Researcher: An isoleucine sits on a strand in the middle of this site. What is the target, and what are we starting from?

Modeller: The target is a DUF4258 domain-containing protein from Hyphomicrobiales, and the binder is a nanobody. All structures and binding outcomes here are computed rather than measured.

Researcher: The target sequence is: MLKPVVYTDHANTVLLDRGLNPASVERVLREPQWIEPDRIDPAVVRYFGAVPERDGRYLRVAAVETPVNFRIASVFLDRRARPK

The starting nanobody is: QVQLQESGGGLVQAGGSLRLSCAASGRTFSIIVMGWFRQAPGKEREFVAAISWGGSLTKYVDSVKGRFTISRDNSKNTVYLEMNSLKPEDTAVYYCGAGSIFNLANPAKIKLDYWGQGTQVTVSS

Co-folded model of the target and the binder:
Amino acid sequence: MLKPVVYTDHANTVLLDRGLNPASVERVLREPQWIEPDRIDPAVVRYFGAVPERDGRYLRVAAVETPVNFRIASVFLDRRARPK
Amino acid sequence: QVQLQESGGGLVQAGGSLRLSCAASGRTFSIIVMGWFRQAPGKEREFVAAISWGGSLTKYVDSVKGRFTISRDNSKNTVYLEMNSLKPEDTAVYYCGAGSIFNLANPAKIKLDYWGQGTQVTVSS
Repeated sequence: MLKPVVYTDHANTVLLDRGLNPASVERVLREPQWIEPDRIDPAVVRYFGAVPERDGRYLRVAAVETPVNFRIASVFLDRRARPK
Repeated sequence: QVQLQESGGGLVQAGGSLRLSCAASGRTFSIIVMGWFRQAPGKEREFVAAISWGGSLTKYVDSVKGRFTISRDNSKNTVYLEMNSLKPEDTAVYYCGAGSIFNLANPAKIKLDYWGQGTQVTVSS
């Protein structure tokens, strides 16, 4: 059983505004190409994965992993991200 | 300022098992990956396995898949490598590392900023 993903109201708004598919966000969380720490909040990890429908952009998902879920803090399409 | 201490190495016959532990102490808040690399005499250090700090993401080198298991327990500061079906080719010094970049597509890009002193694993024929 996979940990459920919980979105904030802000993250949901960004998904709608950018036309982002929640399935892509969950794929990036579960099968990222790379991860790194958030620069501000030590509880937050940034998860990166390419979005196959576009332009070489990477989706950056910032989330907190708890024992029972992932809590999404933000989602961003980042054309400038490069695999680390 | 992170200190890593490996334990659990030793001498074992081929087909046997060992469990390595790596305890992290100090300022661990920036760590997002812990893992194991190994180095046999005269060879380059090679990636063995890594796990995300949260525990949900793992990566193994192909030669150990199905035989080795990396895990964390609920304490969050200790990583284990359970090694089963050991072969003489697994003989090496095993190093624990911890860091801030976990590249799941290319283990050579995993960035480990801290390293333990190593623990010897010797597998006899």

How do they meet?

Modeller: Numbering runs sequentially along each chain, not by an antibody scheme. That isoleucine is target Ile35, and the nanobody surrounds it with Ile32 from CDR1, Leu57 from CDR2 and Phe102 from CDR3. The CDR3 backbone also hydrogen-bonds to the target's backbone at Gln33 and Ile35. Changes are always in the nanobody, and the partners named for them belong to the target.

Researcher: What does Gly54Asp/Leu57Ile do in CDR2?

Modeller: Gly54 grazes Glu65, while Leu57 rests on Pro32 and Ile35. Computed binding goes down sharply, with no reliable bound arrangement. Aspartate may repel Glu65, or isoleucine may fit poorly, but the effects cannot be separated.

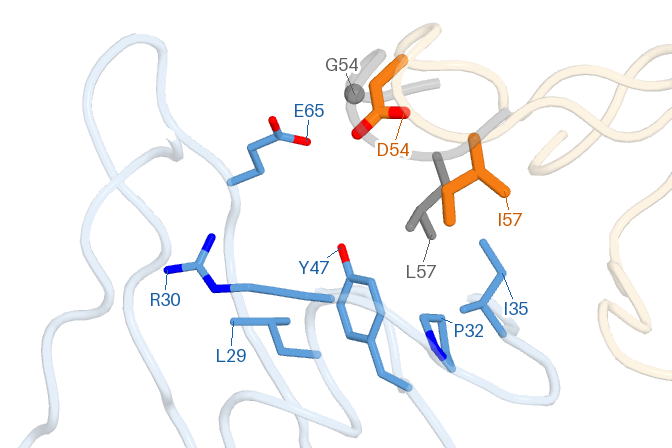
Gly54Asp/Leu57Ile near target Pro32, Ile35 and Glu65, with old side chains gray, new ones orange and target residues blue. In every panel, a dashed line is a polar contact in that particular model; the description keeps to bonds found in a majority of the models.

Researcher: And Ile101Glu/Lys109Trp, in CDR3?

Modeller: Both original residues lie against Lys84, at the target's C-terminus. The variant is strongly disfavored by the calculation, and its placement is uncertain. Glutamate could in principle pair with lysine, but the existing packing may matter more.

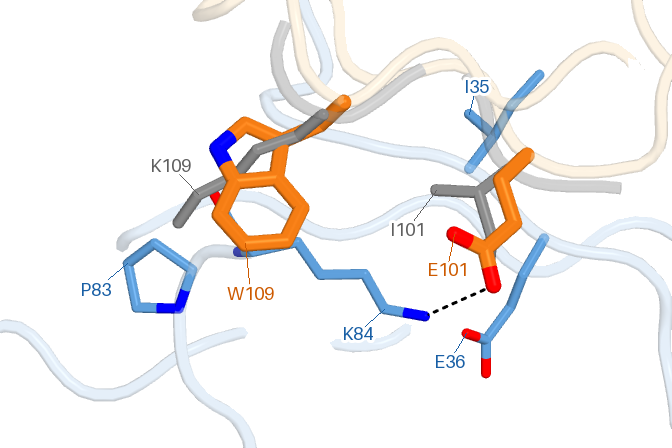
Ile101Glu/Lys109Trp beside target Ile35, Glu36, Pro83 and Lys84.

Researcher: What about Ser52Thr/Ile101Ala?

Modeller: Ser52 in CDR2 brushes Ile35, and Ile101 leans on Lys84. This pair underperforms badly in silico, giving no dependable complex. Alanine may give up useful packing, or threonine's extra methyl may crowd the area near Ile35.

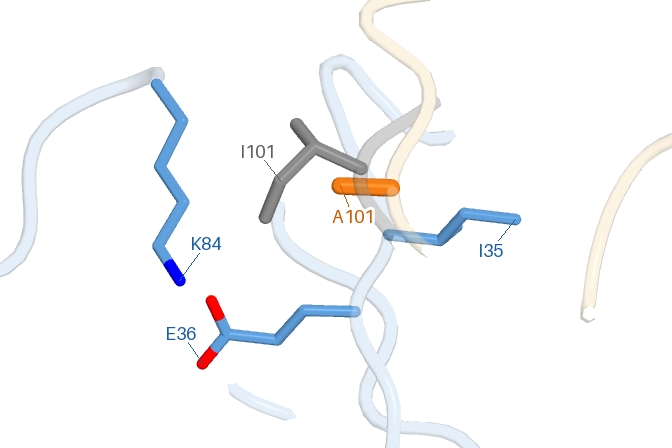
Ile101Ala with target Ile35, Glu36 and Lys84.

Researcher: How does Gly54Lys/Leu104Ile fare?

Modeller: Gly54 hardly reaches Glu65. Leu104 in CDR3 covers Pro32 and Gln33 and shares a backbone hydrogen bond with Gln33. Computed binding stays about level, so the starting design remains the current lead. Lys54 bonds to the Pro42 backbone and touches Val45, while Ile104 keeps the backbone bond and contacts Pro32 and Ile35. Further contacts form elsewhere, yet bring no clear benefit.

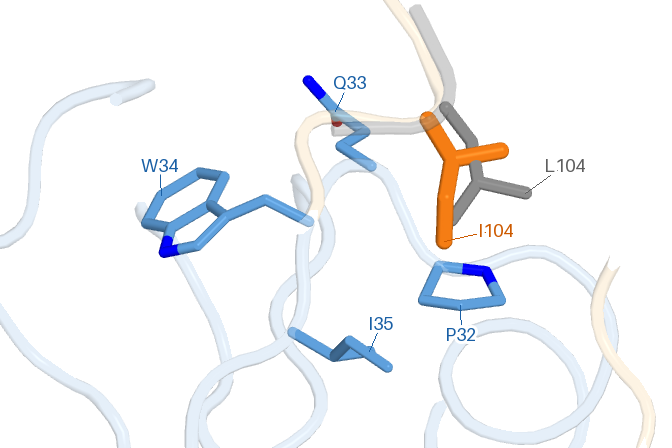
Leu104Ile alongside target Pro32, Gln33, Trp34 and Ile35.

Researcher: What happens with Ser100Lys/Phe102Ile?

Modeller: In CDR3, Ser100 sits against Pro37, and Phe102 meets Ile35 through both packing and a backbone hydrogen bond. Computed binding goes down steeply, and no trustworthy arrangement emerges. Swapping a flat ring for a side chain that branches near the backbone may disturb the pairing, though lysine could contribute.

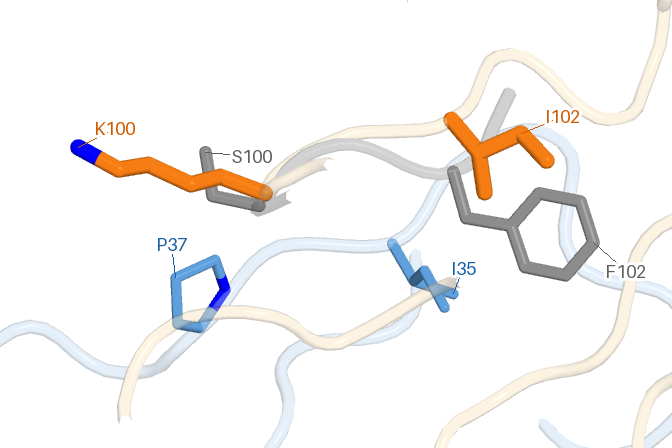
Ser100Lys/Phe102Ile near target Ile35 and Pro37.

Researcher: And Ser52Gly/Phe102Tyr?

Modeller: Both original residues meet Ile35, Ser52 only faintly. The calculation strongly disfavors the variant and cannot place it reliably. Tyrosine keeps the ring, but its hydroxyl may lack room or a partner. Alternatively, glycine may loosen CDR2.

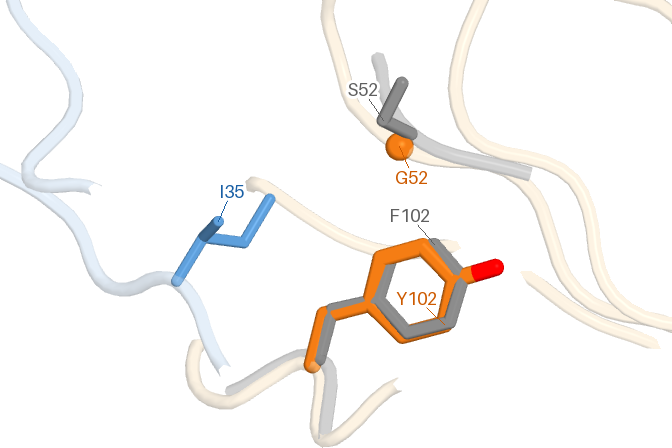
Ser52Gly/Phe102Tyr around target Ile35.

Researcher: What comes of Ile32Val/Leu104Val?

Modeller: Binder Ile32 lies across Ile35, Glu36 and Pro37, and Leu104 across Pro32 and Gln33. Computed binding goes up, and this becomes the current lead. Val32 retains those partners and adds Val45. Val104 keeps Pro32 and the backbone bond, while binder Ala105 takes over the packing against Gln33. Binder Asn103 loses its packing with Trp34, and Lys109 with Lys84. Smaller hydrophobic side chains may let the loops settle better, though neither change can be credited alone.

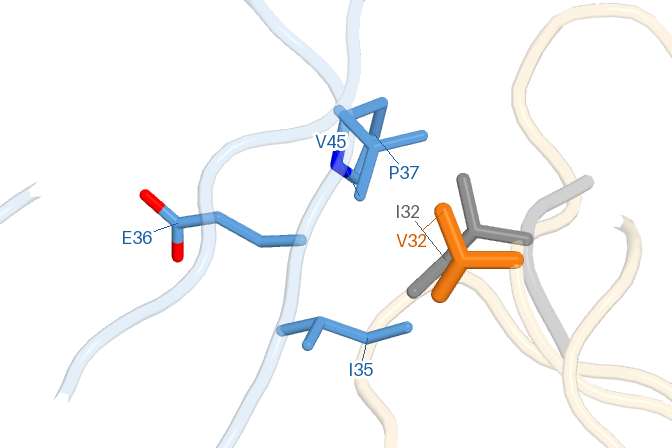
Ile32Val with target Ile35, Glu36, Pro37 and Val45.

Researcher: From there, what does Ser100Lys/Ala105Ser do?

Modeller: Ser100 touches Pro37, and Ala105 in CDR3 has both packing and a backbone bond with Gln33. Computed binding is essentially unchanged, so neither change is kept. Ser105 adds a hydrogen bond to the Gln33 backbone, Lys100 only skims the surface, and binder Phe29 loses contact with Pro42. Gains and losses may cancel. Since lysine is tolerated here, Phe102Ile looks the likelier problem in the earlier pair.

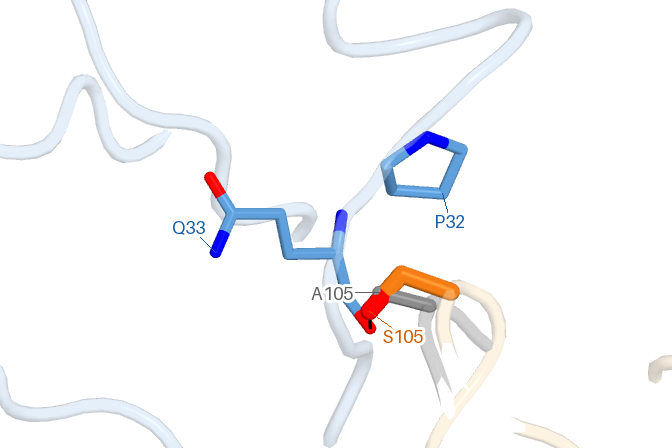
Ala105Ser beside target Pro32 and Gln33.

Researcher: How about Leu57Phe/Ala105Tyr?

Modeller: Leu57 contacts Pro32 and Ile35, and Ala105 pairs with Gln33. The variant underperforms the current lead in silico. Phe57 additionally reaches Arg30 and Tyr47, while Tyr105 touches Gln33 without the backbone bond. The rings broaden the contact, but their bulk may strain the fit.

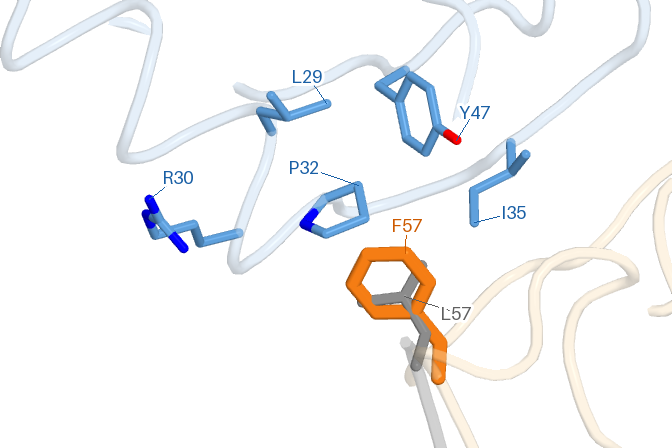
Leu57Phe among target Arg30, Pro32, Ile35 and Tyr47.

Researcher: And Ser100Arg/Phe102Ile?

Modeller: Ser100 still rests on Pro37, and Phe102 on Ile35. The pair is heavily disfavored by the calculation, with no convincing complex. Arginine's share is unknown, but another large drop with isoleucine suggests that the phenyl ring matters.

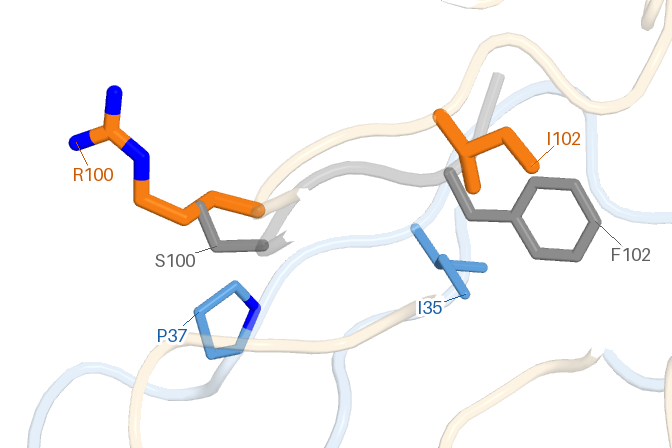
Ser100Arg/Phe102Ile next to target Ile35 and Pro37.

Researcher: What does Gly54Tyr/Phe102Trp give?

Modeller: Gly54 lightly touches Lys3 and Glu65, and Phe102 pairs with Ile35. Computed binding goes far down. Tyr54 reaches Val45, and Trp102 keeps the Ile35 packing and backbone bond. However, binder Val32 loses Val45, Leu57 loses Ile35 and Phe29 loses Pro42. The larger rings may displace their neighbours, at a cost that a new salt bridge from binder Lys59 to target Glu31 does not repay.

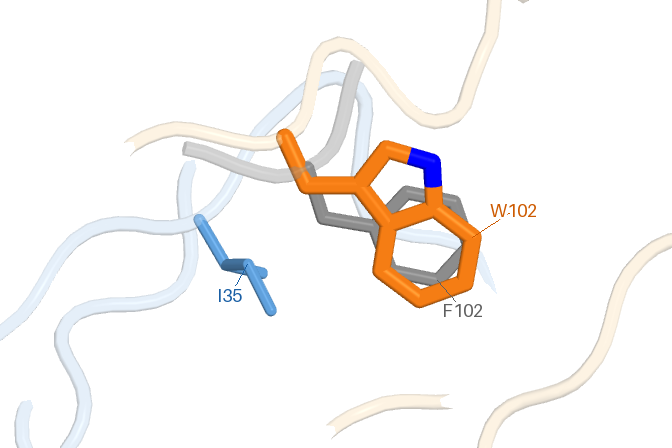
Phe102Trp against target Ile35.

Researcher: What about Ser56Tyr/Val104Lys?

Modeller: Ser56 in CDR2 hydrogen-bonds to Glu65. Val104 touches Pro32 and bonds to the Gln33 backbone. This variant underperforms severely in silico and has no reliable placement. Tyrosine may be too long to replace serine's bond, and lysine may bring charge into a spot suited to nonpolar packing.

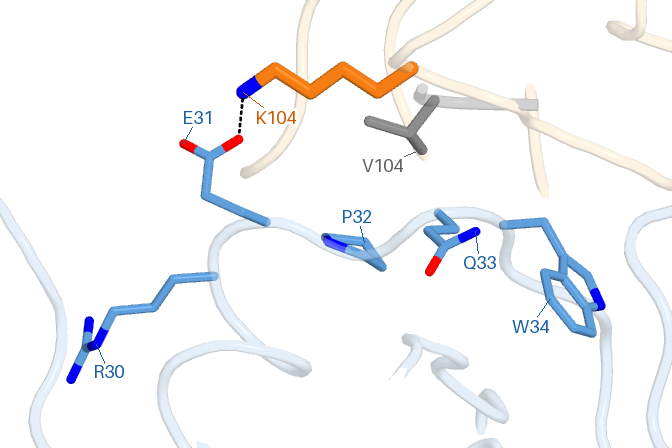
Val104Lys near target Glu31, Pro32, Gln33 and Trp34.

Researcher: And Ser30Gly/Ala105Val?

Modeller: Ser30 in CDR1 grazes Pro37, while Ala105 has its packing and backbone bond with Gln33. The variant outperforms the current lead in silico and replaces it. Gly30 remains marginal, and Val105 lies against Gln33 without the backbone bond. Binder Val104 loses Pro32, but Asn103 regains Trp34 and Lys109 regains Lys84. Valine may shift CDR3 favorably, although glycine's flexibility could also help.

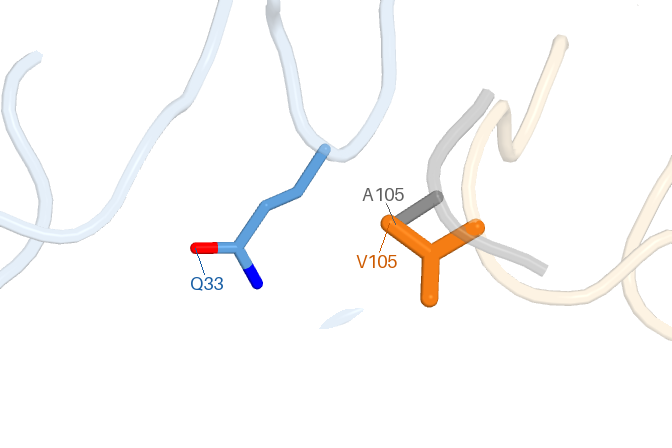
Ala105Val beside target Gln33.

Researcher: How does Ser100Asp/Asn103Gln compare?

Modeller: Ser100 contacts Pro37. Asn103 in CDR3 nestles against Trp34 and Lys84 and hydrogen-bonds to the Lys84 backbone. Computed binding goes down. Asp100 keeps Pro37, but Gln103 makes only glancing contacts, and binder Lys109 loses Lys84. Glutamine's extra methylene probably misplaces the amide, and aspartate may also suit this acidic stretch of the target poorly.

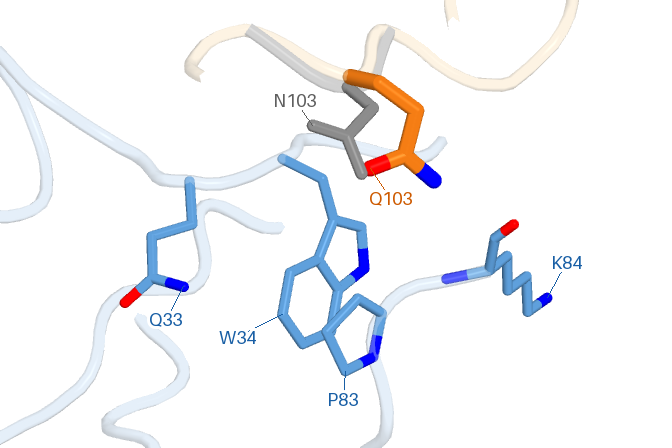
Asn103Gln among target Gln33, Trp34, Pro83 and Lys84.

Researcher: What happens with Gly99Ala/Val105Ala?

Modeller: Gly99 in CDR3 has no persistent target contact, and Val105 rests on Gln33. The variant is disfavored by the calculation. Ala99 finds no steady partner either. Ala105 recovers the backbone bond, but binder Ser100 loses its packing with Pro37, and Asn103 with Trp34 and Lys84. This fits the idea that valine helps position the loop, though a methyl at position 99 could also distort it.

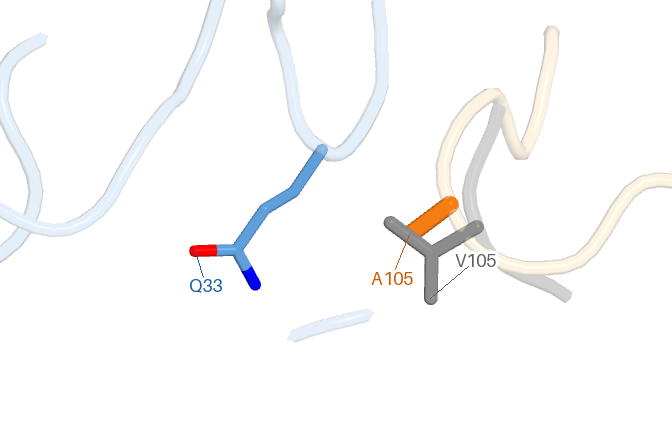
Val105Ala next to target Gln33.

Researcher: And Gly54His/Phe102Asn?

Modeller: Gly54 brushes Glu65, and Phe102 lies on Ile35. Computed binding goes down a long way. His54 bonds to the Pro42 backbone and touches Val45, while Asn102 keeps the backbone bond and contact with Ile35. Binder Val32 loses Val45, Leu57 loses Ile35, and Ser56 loses its bond to Glu65. A small polar amide probably replaces the ring poorly, and histidine may disturb CDR2.

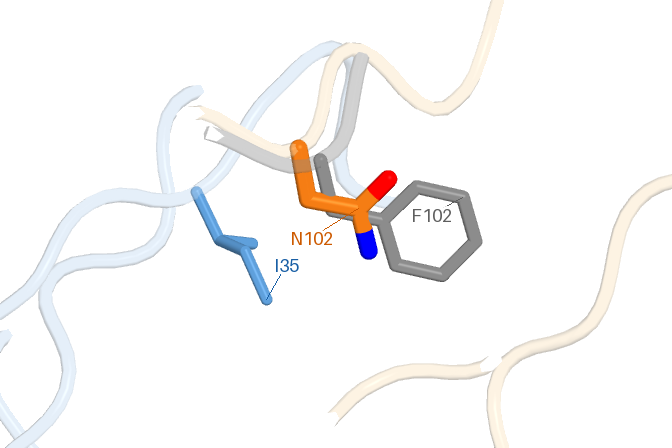
Phe102Asn with target Ile35.

Researcher: What does Gly54Val/Leu57Phe do?

Modeller: Gly54 is at the fringe of Glu65, and Leu57 covers Pro32 and Ile35. The pair underperforms by a wide margin in silico. Val54 touches Val45, which binder Val32 loses, and Phe57 trades Ile35 for Tyr47. Target Glu65 bonds to the backbone of binder Gly55 instead of to Ser56. The added bulk seems to shift CDR2 away from Ile35.

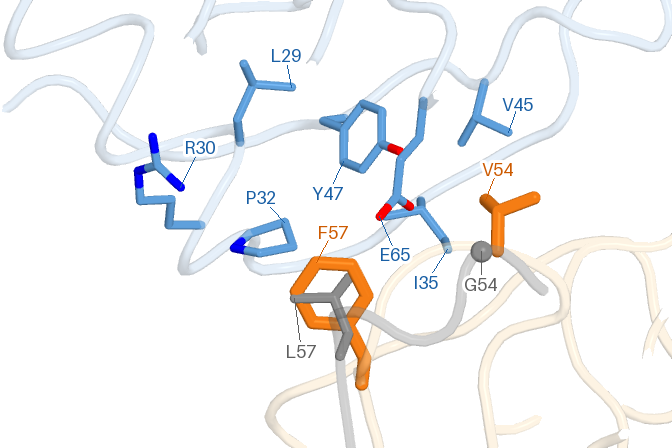
Gly54Val/Leu57Phe near target Pro32, Ile35, Val45, Tyr47 and Glu65.

Researcher: Which design comes out best overall?

Modeller: The one carrying Ser30Gly/Ile32Val/Leu104Val/Ala105Val. It far outperforms the start in silico, and its interface is predicted with confidence.

Its sequence is: QVQLQESGGGLVQAGGSLRLSCAASGRTFGIVVMGWFRQAPGKEREFVAAISWGGSLTKYVDSVKGRFTISRDNSKNTVYLEMNSLKPEDTAVYYCGAGSIFNVVNPAKIKLDYWGQGTQVTVSS

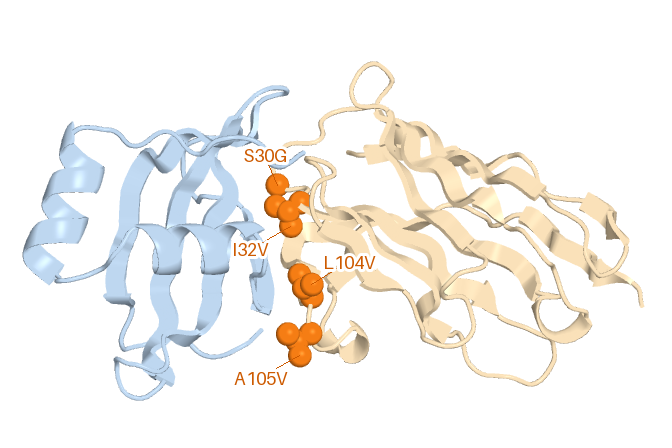
The whole final complex, with the target pale blue, the binder pale orange and side chains that differ from the start as orange spheres.

Researcher: So what does this target want from a binder?

Modeller: The predictions favor hydrophobic packing around target Ile35 from binder Val32, Leu57 and Phe102, with backbone bonds from binder positions 102 and 104 to target Ile35 and Gln33. Compact valines suit binder positions 104 and 105. Short polar side chains serve the edges: Ser56 for target Glu65, and Asn103 for target Trp34 and Lys84, with binder Ile101 and Lys109 also against Lys84.

Because the changes come in pairs, individual preferences remain inferences. Still, every variant replacing Phe102, Ile101 or Leu57 lowers computed binding, as does every variant introducing a new aromatic side chain. The predictions favor keeping those residues and avoiding bulk that gains contacts at the rim while disturbing the packing around target Ile35.